User: The target is the MsrB domain of rice chloroplastic peptide methionine sulfoxide reductase B1: DEEWRKRLTKDQYYITRQKGTERAFTGEYWNTKTPGIYHCVCCDTPLFESSTKFDSGTGWPSYYQPIGDNVKCKLDMSIIFMPRTEVLCAVCDAHLGHVFDDGPRPTGKRYCINSASLKLKKT

The starting design is an 89-residue minibinder: SPENKLSQRDMRAIYRFFRRNGKKLERLMKEEGEEAKKELKRLHKKLFKDESRSNFIEVLELLRRIAVKHGEKDVVKSIDELIRFLRSQ

The predicted pose of the binder on its target:
């Protein structure tokens, strides 16, 4: 954990290691359309392909499907009266964001991800 | 222990409970004094550190007391059913 503090910016650490949330419409990737693969900012695991990215209108980058099994989910009771499903990097447990069931076809899922948890590697 | 850890079945029941009751419970808690809000914060922090059935039931017991105080009989019944479900696991 001390290594993460040294390797990550203050915002990246806050988001990925302390389960923070960036403000809507302030992150690097919320309106990005550049082709590529979004990697975990902590461990460099490929997480989302740009082809699964869609405009959700929420102000956060949104994807309908992760790459393989490279994310995992758990209960998030940080807002006690509105539990959500937290999305984490399967390799390093970085907090990425949340997933909802109001997404588009083919999956019906909306992975609502913090830009600060991601690094786009352009194709 | 594995038997005290919240399972996927537990989480689905919890999600359904809060979809049905969450807004009302939030409203009731906003009307409570600082002691109840402080206790909810304490229990919530405990649950965050250890996502177990027993810690979650402690949260439900506080919410039950609040619901009783406000005469929310349907909410109380829903809480009791969820507690019973979680304890049966």
């Amino acid at each position: 954990d001390e290594e993460w503090r040294k390797r990550l910016t203050k915002d990246q650490y806050y988001i990925t290691r302390q389960k923070g949330t960036e403000r809507a419409f302030t992150g690097e990737y919320w309106n990005t359309k550049t082709p590529g693969i979004y990697h975990c900012v902590c461990c460099d695991t490929p997480l989302f392909e740009s082809s699964t990215k869609f405009d959700s209108g929420t102000g956060w980058p949104s994807y309908y499907q992760p790459i393989g099994d490279n994310v995992k989910c758990k209960l998030d009771m940080s807002i006690i009266f509105m539990p959500r499903t937290e999305v984490l990097c399967a390799v390093c447990d970085a907090h990425l964001g949340h997933v909802f069931d109001d997404g588009p076809r083919p999956t019906g899922k909306r992975y609502c991800i913090n830009s600060a948890s991601l690094k786009l590697k352009k194709t | 222990s594995p038997e005290n850890k919240l399972s996927q079945r537990d989480m689905r029941a919890i999600y359904r409970f809060f979809r049905r009751n969450g807004k009302k419970l939030e409203r009731l808690m906003k009307e409570e004094g600082e002691e109840a809000k402080k206790e909810l914060k304490r229990l919530h922090k405990k649950l965050f550190k250890d996502e177990s059935r027993s810690n979650f039931i402690e949260v439900l017991e506080l919410l039950r007391r609040i619901a009783v105080k406000h005469g929310e009989k349907d909410v109380v019944k829903s809480i009791d059913e969820l507690i019973r479900f979680l304890r049966s696991q």

Which site are we considering?

Reply: The target site comprises strand residues Cys73, Lys74, Leu75, Arg84, Thr85 and Tyr111, and loop residues Met77, Ser78, Ile80, Phe81, Pro83, Asp101 and Lys109. All structures and outcomes here are computed rather than measured. Each step is compared with the parent, the best design so far, beginning with a binder that cannot be confidently placed on the target.

User: Does mutating binder tyrosine 15 to valine and histidine 44 to arginine favour binding or disfavour it?

Reply: It strongly favours predicted binding, making this the parent. A defined pose appears: Val15 in helix 1 rests against target Arg84, while Arg44 in helix 2 meets target Ile80 and hydrogen-bonds to the Met77 backbone. Neither mutation can be credited alone.

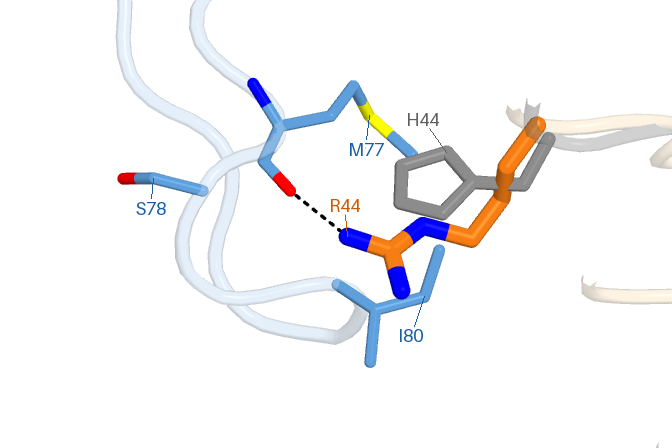
Histidine 44 to arginine, with the old binder overlaid on the new pose, shows the old side chain gray, the new orange, and target Met77, Ser78 and Ile80 blue. Only one of the repeated predictions is pictured each time, with dashes for its possible hydrogen bonds; the text goes by what most predictions agree on, which may be fewer bonds.

User: For glutamine 8 to serine, which way does binding move, if at all?

Reply: Downward, in the prediction, so the parent stays. Gln8 in helix 1 touches target Cys73 and hydrogen-bonds to Lys109, whereas serine, probably too short, holds no steady contact. Binder Arg12 also loses target Asp101.

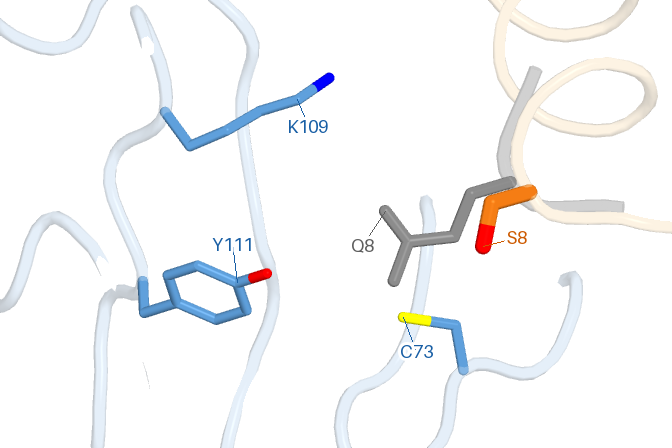
Glutamine 8 to serine is shown with target Cys73, Lys109 and Tyr111.

User: Do glutamine 8 to tyrosine, valine 15 to phenylalanine and glutamate 26 to methionine make the binder stick better?

Reply: No, predicted binding is far worse, and all are dropped. The parent's residues touch target Cys73, Lys109, Arg84 and Phe81, but the variant has no reliable pose. The new rings may crowd the interface, though no mutation is isolated.

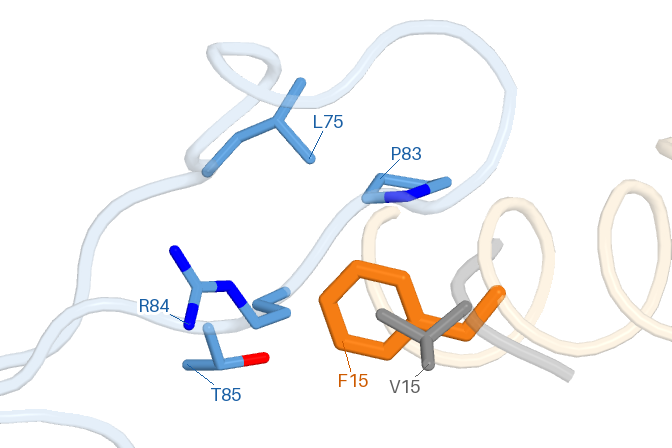
Valine 15 to phenylalanine is shown with target Leu75, Pro83, Arg84 and Thr85.

User: Is it true that methionine 11 to glutamate would leave binding unaffected?

Reply: No, binding is predicted to drop, so methionine stays. From helix 1, Met11 lies across target Cys73, Lys74 and Leu75. Glutamate keeps only Leu75, albeit with a backbone hydrogen bond, and binder Gln8 loses its contacts. A charged group probably covers this strand less well than a flexible, nonpolar one.

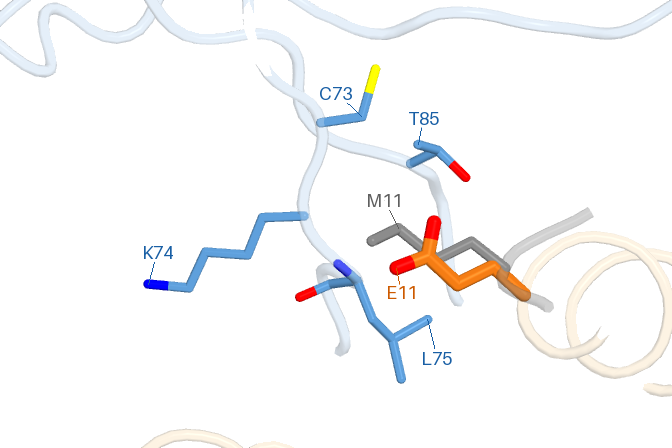
Methionine 11 to glutamate is shown with target Cys73, Lys74, Leu75 and Thr85.

User: True or false: glutamate 51 to leucine would outperform the parent.

Reply: False, it is predicted to fall far short and is discarded. Glu51, in a binder loop, leans on target Lys74 and hydrogen-bonds to the Leu75 backbone. With leucine, placement becomes uncertain, suggesting that polarity matters here.

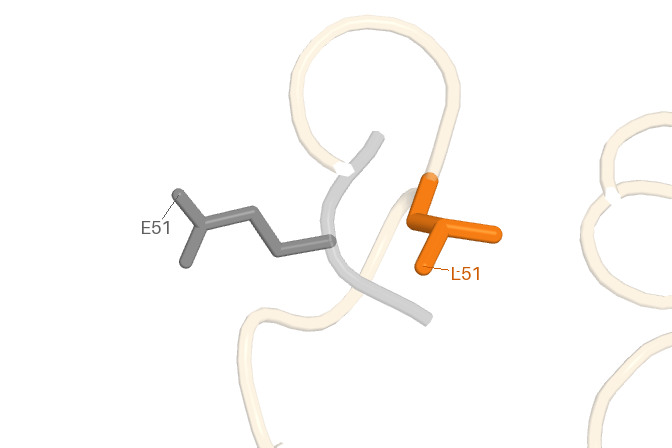
Glutamate 51 to leucine is shown with the old binder overlaid on the new pose and no target residue near enough to draw.

User: Does arginine 12 to tyrosine favour binding or disfavour it?

Reply: Neither, the prediction suggests, so the parent stands. Arg12 in helix 1 touches target Asp101 but sits near the similarly charged Lys109. Tyrosine contacts both, and binder Arg16 gains a salt bridge to target Asp101. Losses elsewhere, including contacts to target Leu75, may offset this.

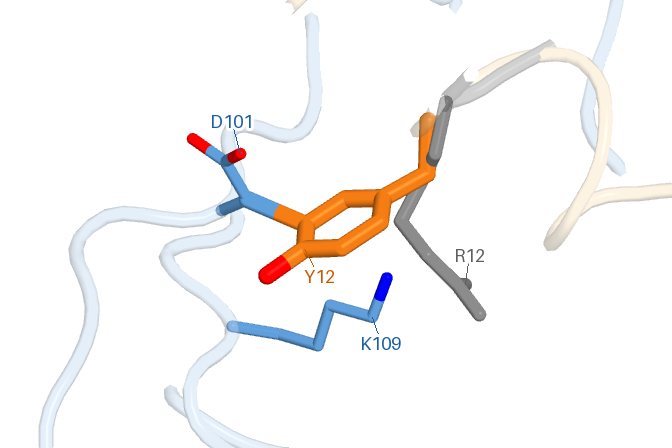
Arginine 12 to tyrosine is shown with target Asp101 and Lys109.

User: For leucine 40 to tyrosine, what is the direction of any change?

Reply: There is essentially none in predicted binding, and leucine stays. Leu40 in helix 2 only grazes target Ile80 and Phe81, while the larger tyrosine settles against both. However, binder Arg12 loses target Asp101 and binder Phe56 loses target Met77, perhaps cancelling the gain.

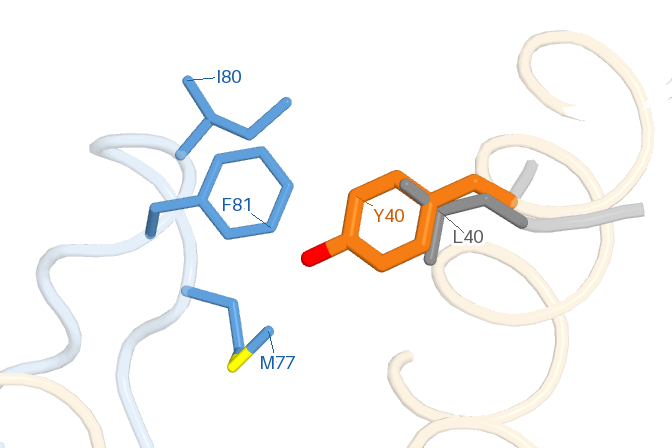
Leucine 40 to tyrosine is shown with target Met77, Ile80 and Phe81.

User: Does phenylalanine 48 to glycine make the binder stick better?

Reply: Yes, predicted binding improves slightly, and this becomes the parent. Phe48 in helix 2 merely brushes target Lys74, and glycine makes no lasting contact, so the contacts do not explain the gain.

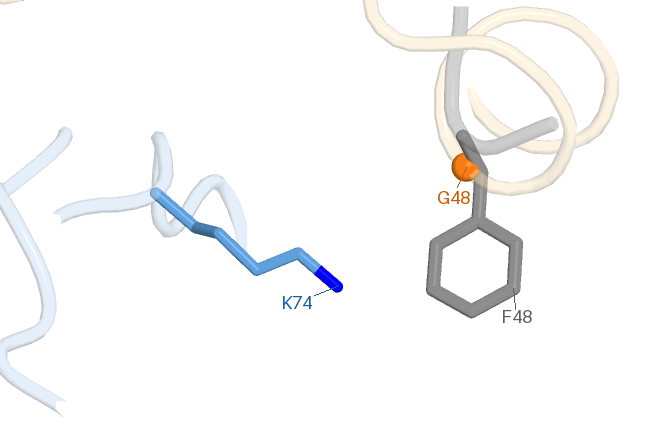
Phenylalanine 48 to glycine is shown with target Lys74.

User: Would methionine 11 to glutamate with valine 15 to leucine leave binding unaffected?

Reply: No, modelled binding drops, and neither is kept. Binder Leu15 reaches target Leu75 and Pro83 as well as Arg84, but position 11 again gives up target Cys73 and Lys74. This echoes the earlier glutamate step and leaves leucine's own effect unknown.

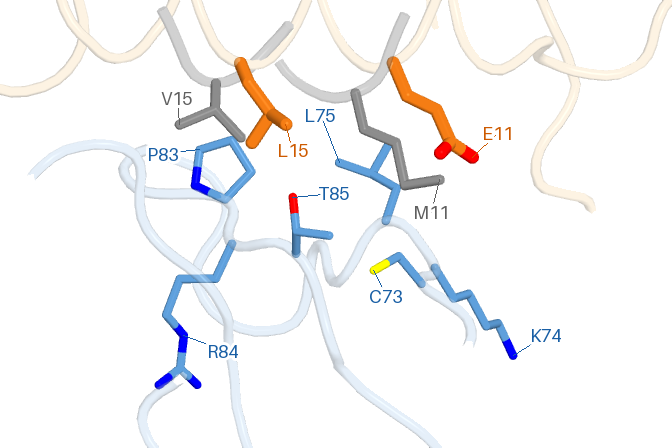
Valine 15 to leucine and methionine 11 to glutamate are shown with target Cys73 through Leu75 and Pro83 through Thr85.

User: True or false: combining glutamine 8 to glutamate, arginine 44 to histidine and glutamate 51 to leucine would beat the parent.

Reply: False, it is expected to underperform, so the parent remains. Binder Glu8 loses target Cys73 and only skims Lys109. Binder Leu51 touches target Leu75 without the hydrogen bond. His44 preserves arginine's contacts, which points tentatively to the other mutations.

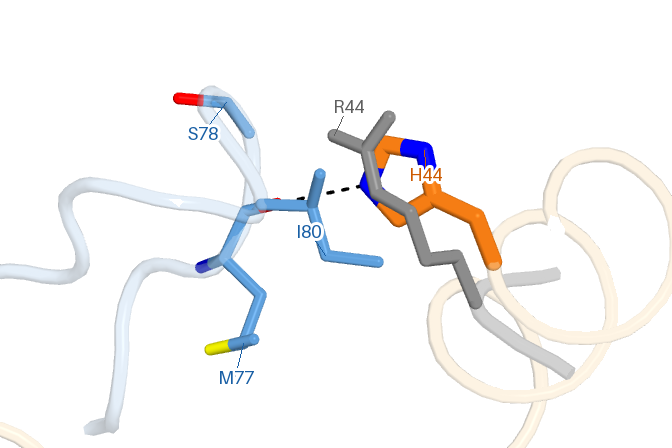
Arginine 44 to histidine is shown with target Met77, Ser78 and Ile80.

User: Does glutamate 51 to leucine alone favour or disfavour binding, now that the parent carries Gly48?

Reply: It disfavours predicted binding and is dropped again. A pose survives this time, with Leu51 against target Leu75, but its side chain cannot hydrogen-bond and the target Lys74 contact disappears. Binder Arg44 also loses its bond to target Met77.

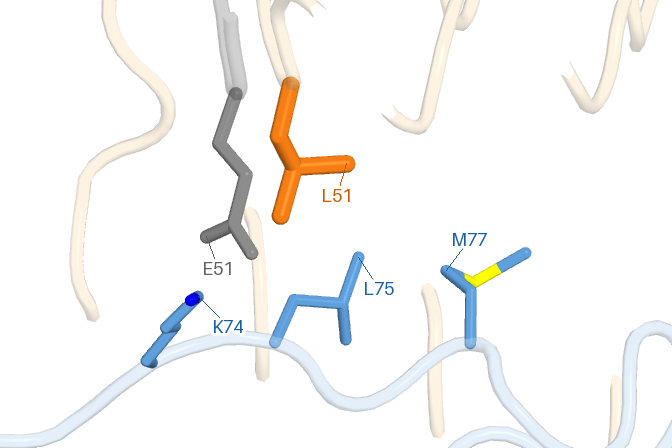
Glutamate 51 to leucine is shown with target Lys74, Leu75 and Met77.

User: For glycine 22 to valine, which way does any change go?

Reply: Downward: computed binding deteriorates, so glycine stays. Gly22 in helix 1 scarcely reaches target Phe81, whereas valine presses against it, and further contacts form elsewhere. These gains leave the decline unexplained.

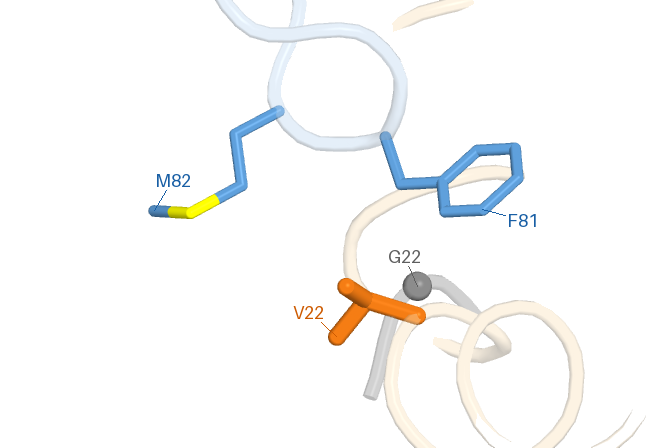
Glycine 22 to valine is shown with target Phe81 and Met82.

User: Do glutamine 8 to methionine and glutamate 26 to methionine make the binder stick better?

Reply: No, predicted binding stays roughly level, and neither is kept. Met8 retains target Cys73 without the Lys109 hydrogen bond, and Met26 in helix 1 retains target Phe81. Given serine's result, reach may matter more than that bond at position 8.

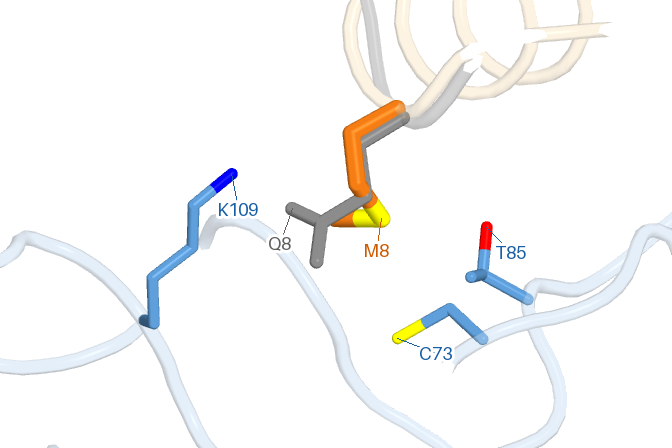
Glutamine 8 to methionine is shown with target Cys73, Thr85 and Lys109.

User: Is it true that methionine 11 to threonine, leucine 25 to methionine and methionine 29 to leucine would leave binding unaffected?

Reply: No, predicted binding falls sharply, so the parent stands. Positions 25 and 29 in helix 1 still meet target Phe81, but the shorter Thr11 trades target Cys73 and Lys74 for Thr85, and binder Glu51 loses its hydrogen bond. Removing Met11 is a plausible cause, though the other mutations may contribute.

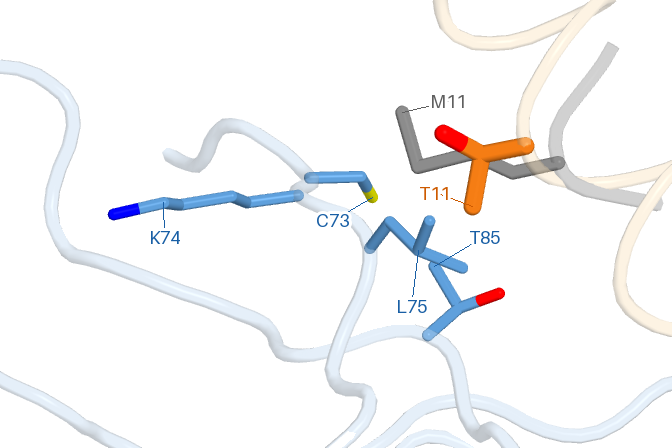
Methionine 11 to threonine is shown with target Cys73, Lys74, Leu75 and Thr85.

User: True or false: glutamate 51 to asparagine would outperform the parent.

Reply: True, it is predicted to bind better and becomes the parent. Asn51 keeps both the target Lys74 contact and the Leu75 backbone hydrogen bond, and now also nestles against Leu75. A shorter, neutral amide seems to combine close fit with the polarity leucine lacks.

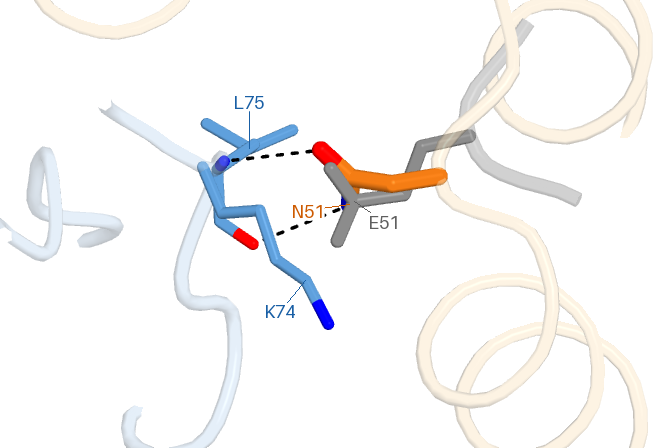
Glutamate 51 to asparagine is shown with target Lys74 and Leu75.

User: Do glutamate 31 to lysine, leucine 47 to valine and valine 59 to methionine favour binding or disfavour it?

Reply: They slightly favour predicted binding, and all carry forward. Met59 in helix 3 reaches target Met77, which Val59 does not, while shortening Leu47 in helix 2 loosens its contact with that same residue. Position 31 in helix 1 stays off the interface. Nonpolar packing may be better distributed, but individual effects are unresolved.

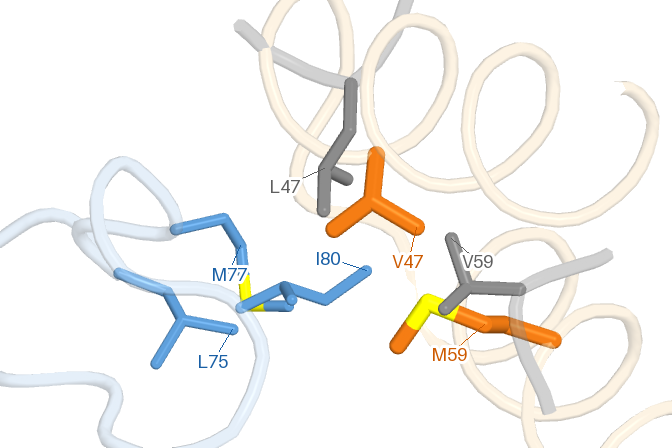
Leucine 47 to valine and valine 59 to methionine are shown with target Leu75, Met77 and Ile80.

User: For binder aspartate 74 to glutamate, what is the direction of any change?

Reply: No clear shift is predicted, so the parent stays. This helix 4 position keeps its charge, and neither side chain steadily contacts the target.

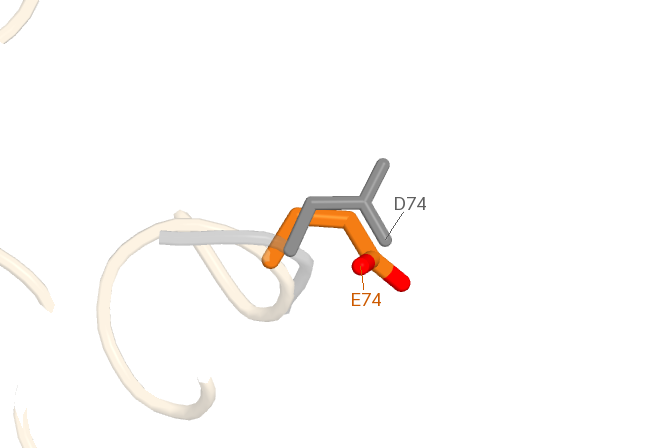
Aspartate 74 to glutamate is shown with no target residue near enough to draw.

User: Which design is best overall?

Reply: The one carrying Val15, Lys31, Arg44, Val47, Gly48, Asn51 and Met59. It is predicted to bind far better than the start, with moderate confidence in its interface: SPENKLSQRDMRAIVRFFRRNGKKLERLMKKEGEEAKKELKRLRKKVGKDNSRSNFIEMLELLRRIAVKHGEKDVVKSIDELIRFLRSQ

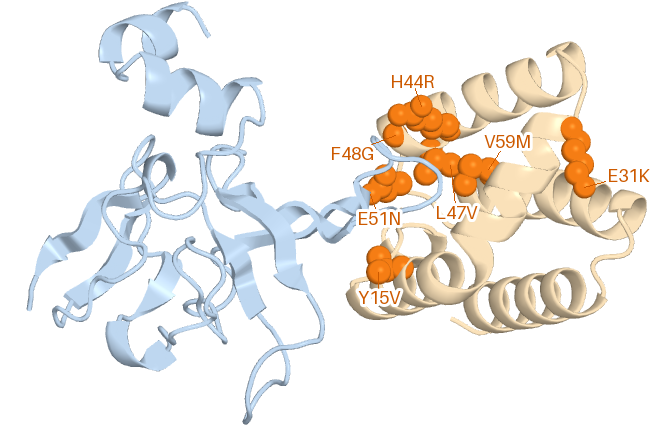
The final complex shows the target pale blue, the binder pale orange, and side chains that differ from the start as orange spheres.

User: What does this target want from a binder?

Reply: The predictions favour nonpolar coverage supported by hydrogen bonds to the target's backbone. Along the target strand from Cys73 to Leu75, they prefer methionine at binder position 11, a long, uncharged, flexible side chain at 8, and a compact polar one, asparagine, at 51. Binder Leu6, Ile14 and Phe56 also surround target Leu75.

At the target loop, binder Phe18, Leu25, Glu26, Met29 and Leu40 gather around target Phe81, while nonpolar Phe56 and Met59 cover target Met77. The binder's small Val15 meets target Arg84, and its long, polar Arg44 lies against target Met77 and Ile80, bonding to the Ser78 backbone in the final design. The benefit of those two is seen only as a pair.

The predictions argue against serine at binder position 8, glutamate at 11, valine at 22 and leucine at 51. Less certainly, they discourage threonine at 11 and aromatic rings at 8 and 15. Extra bulk near target Phe81 adds contacts without improving predicted binding.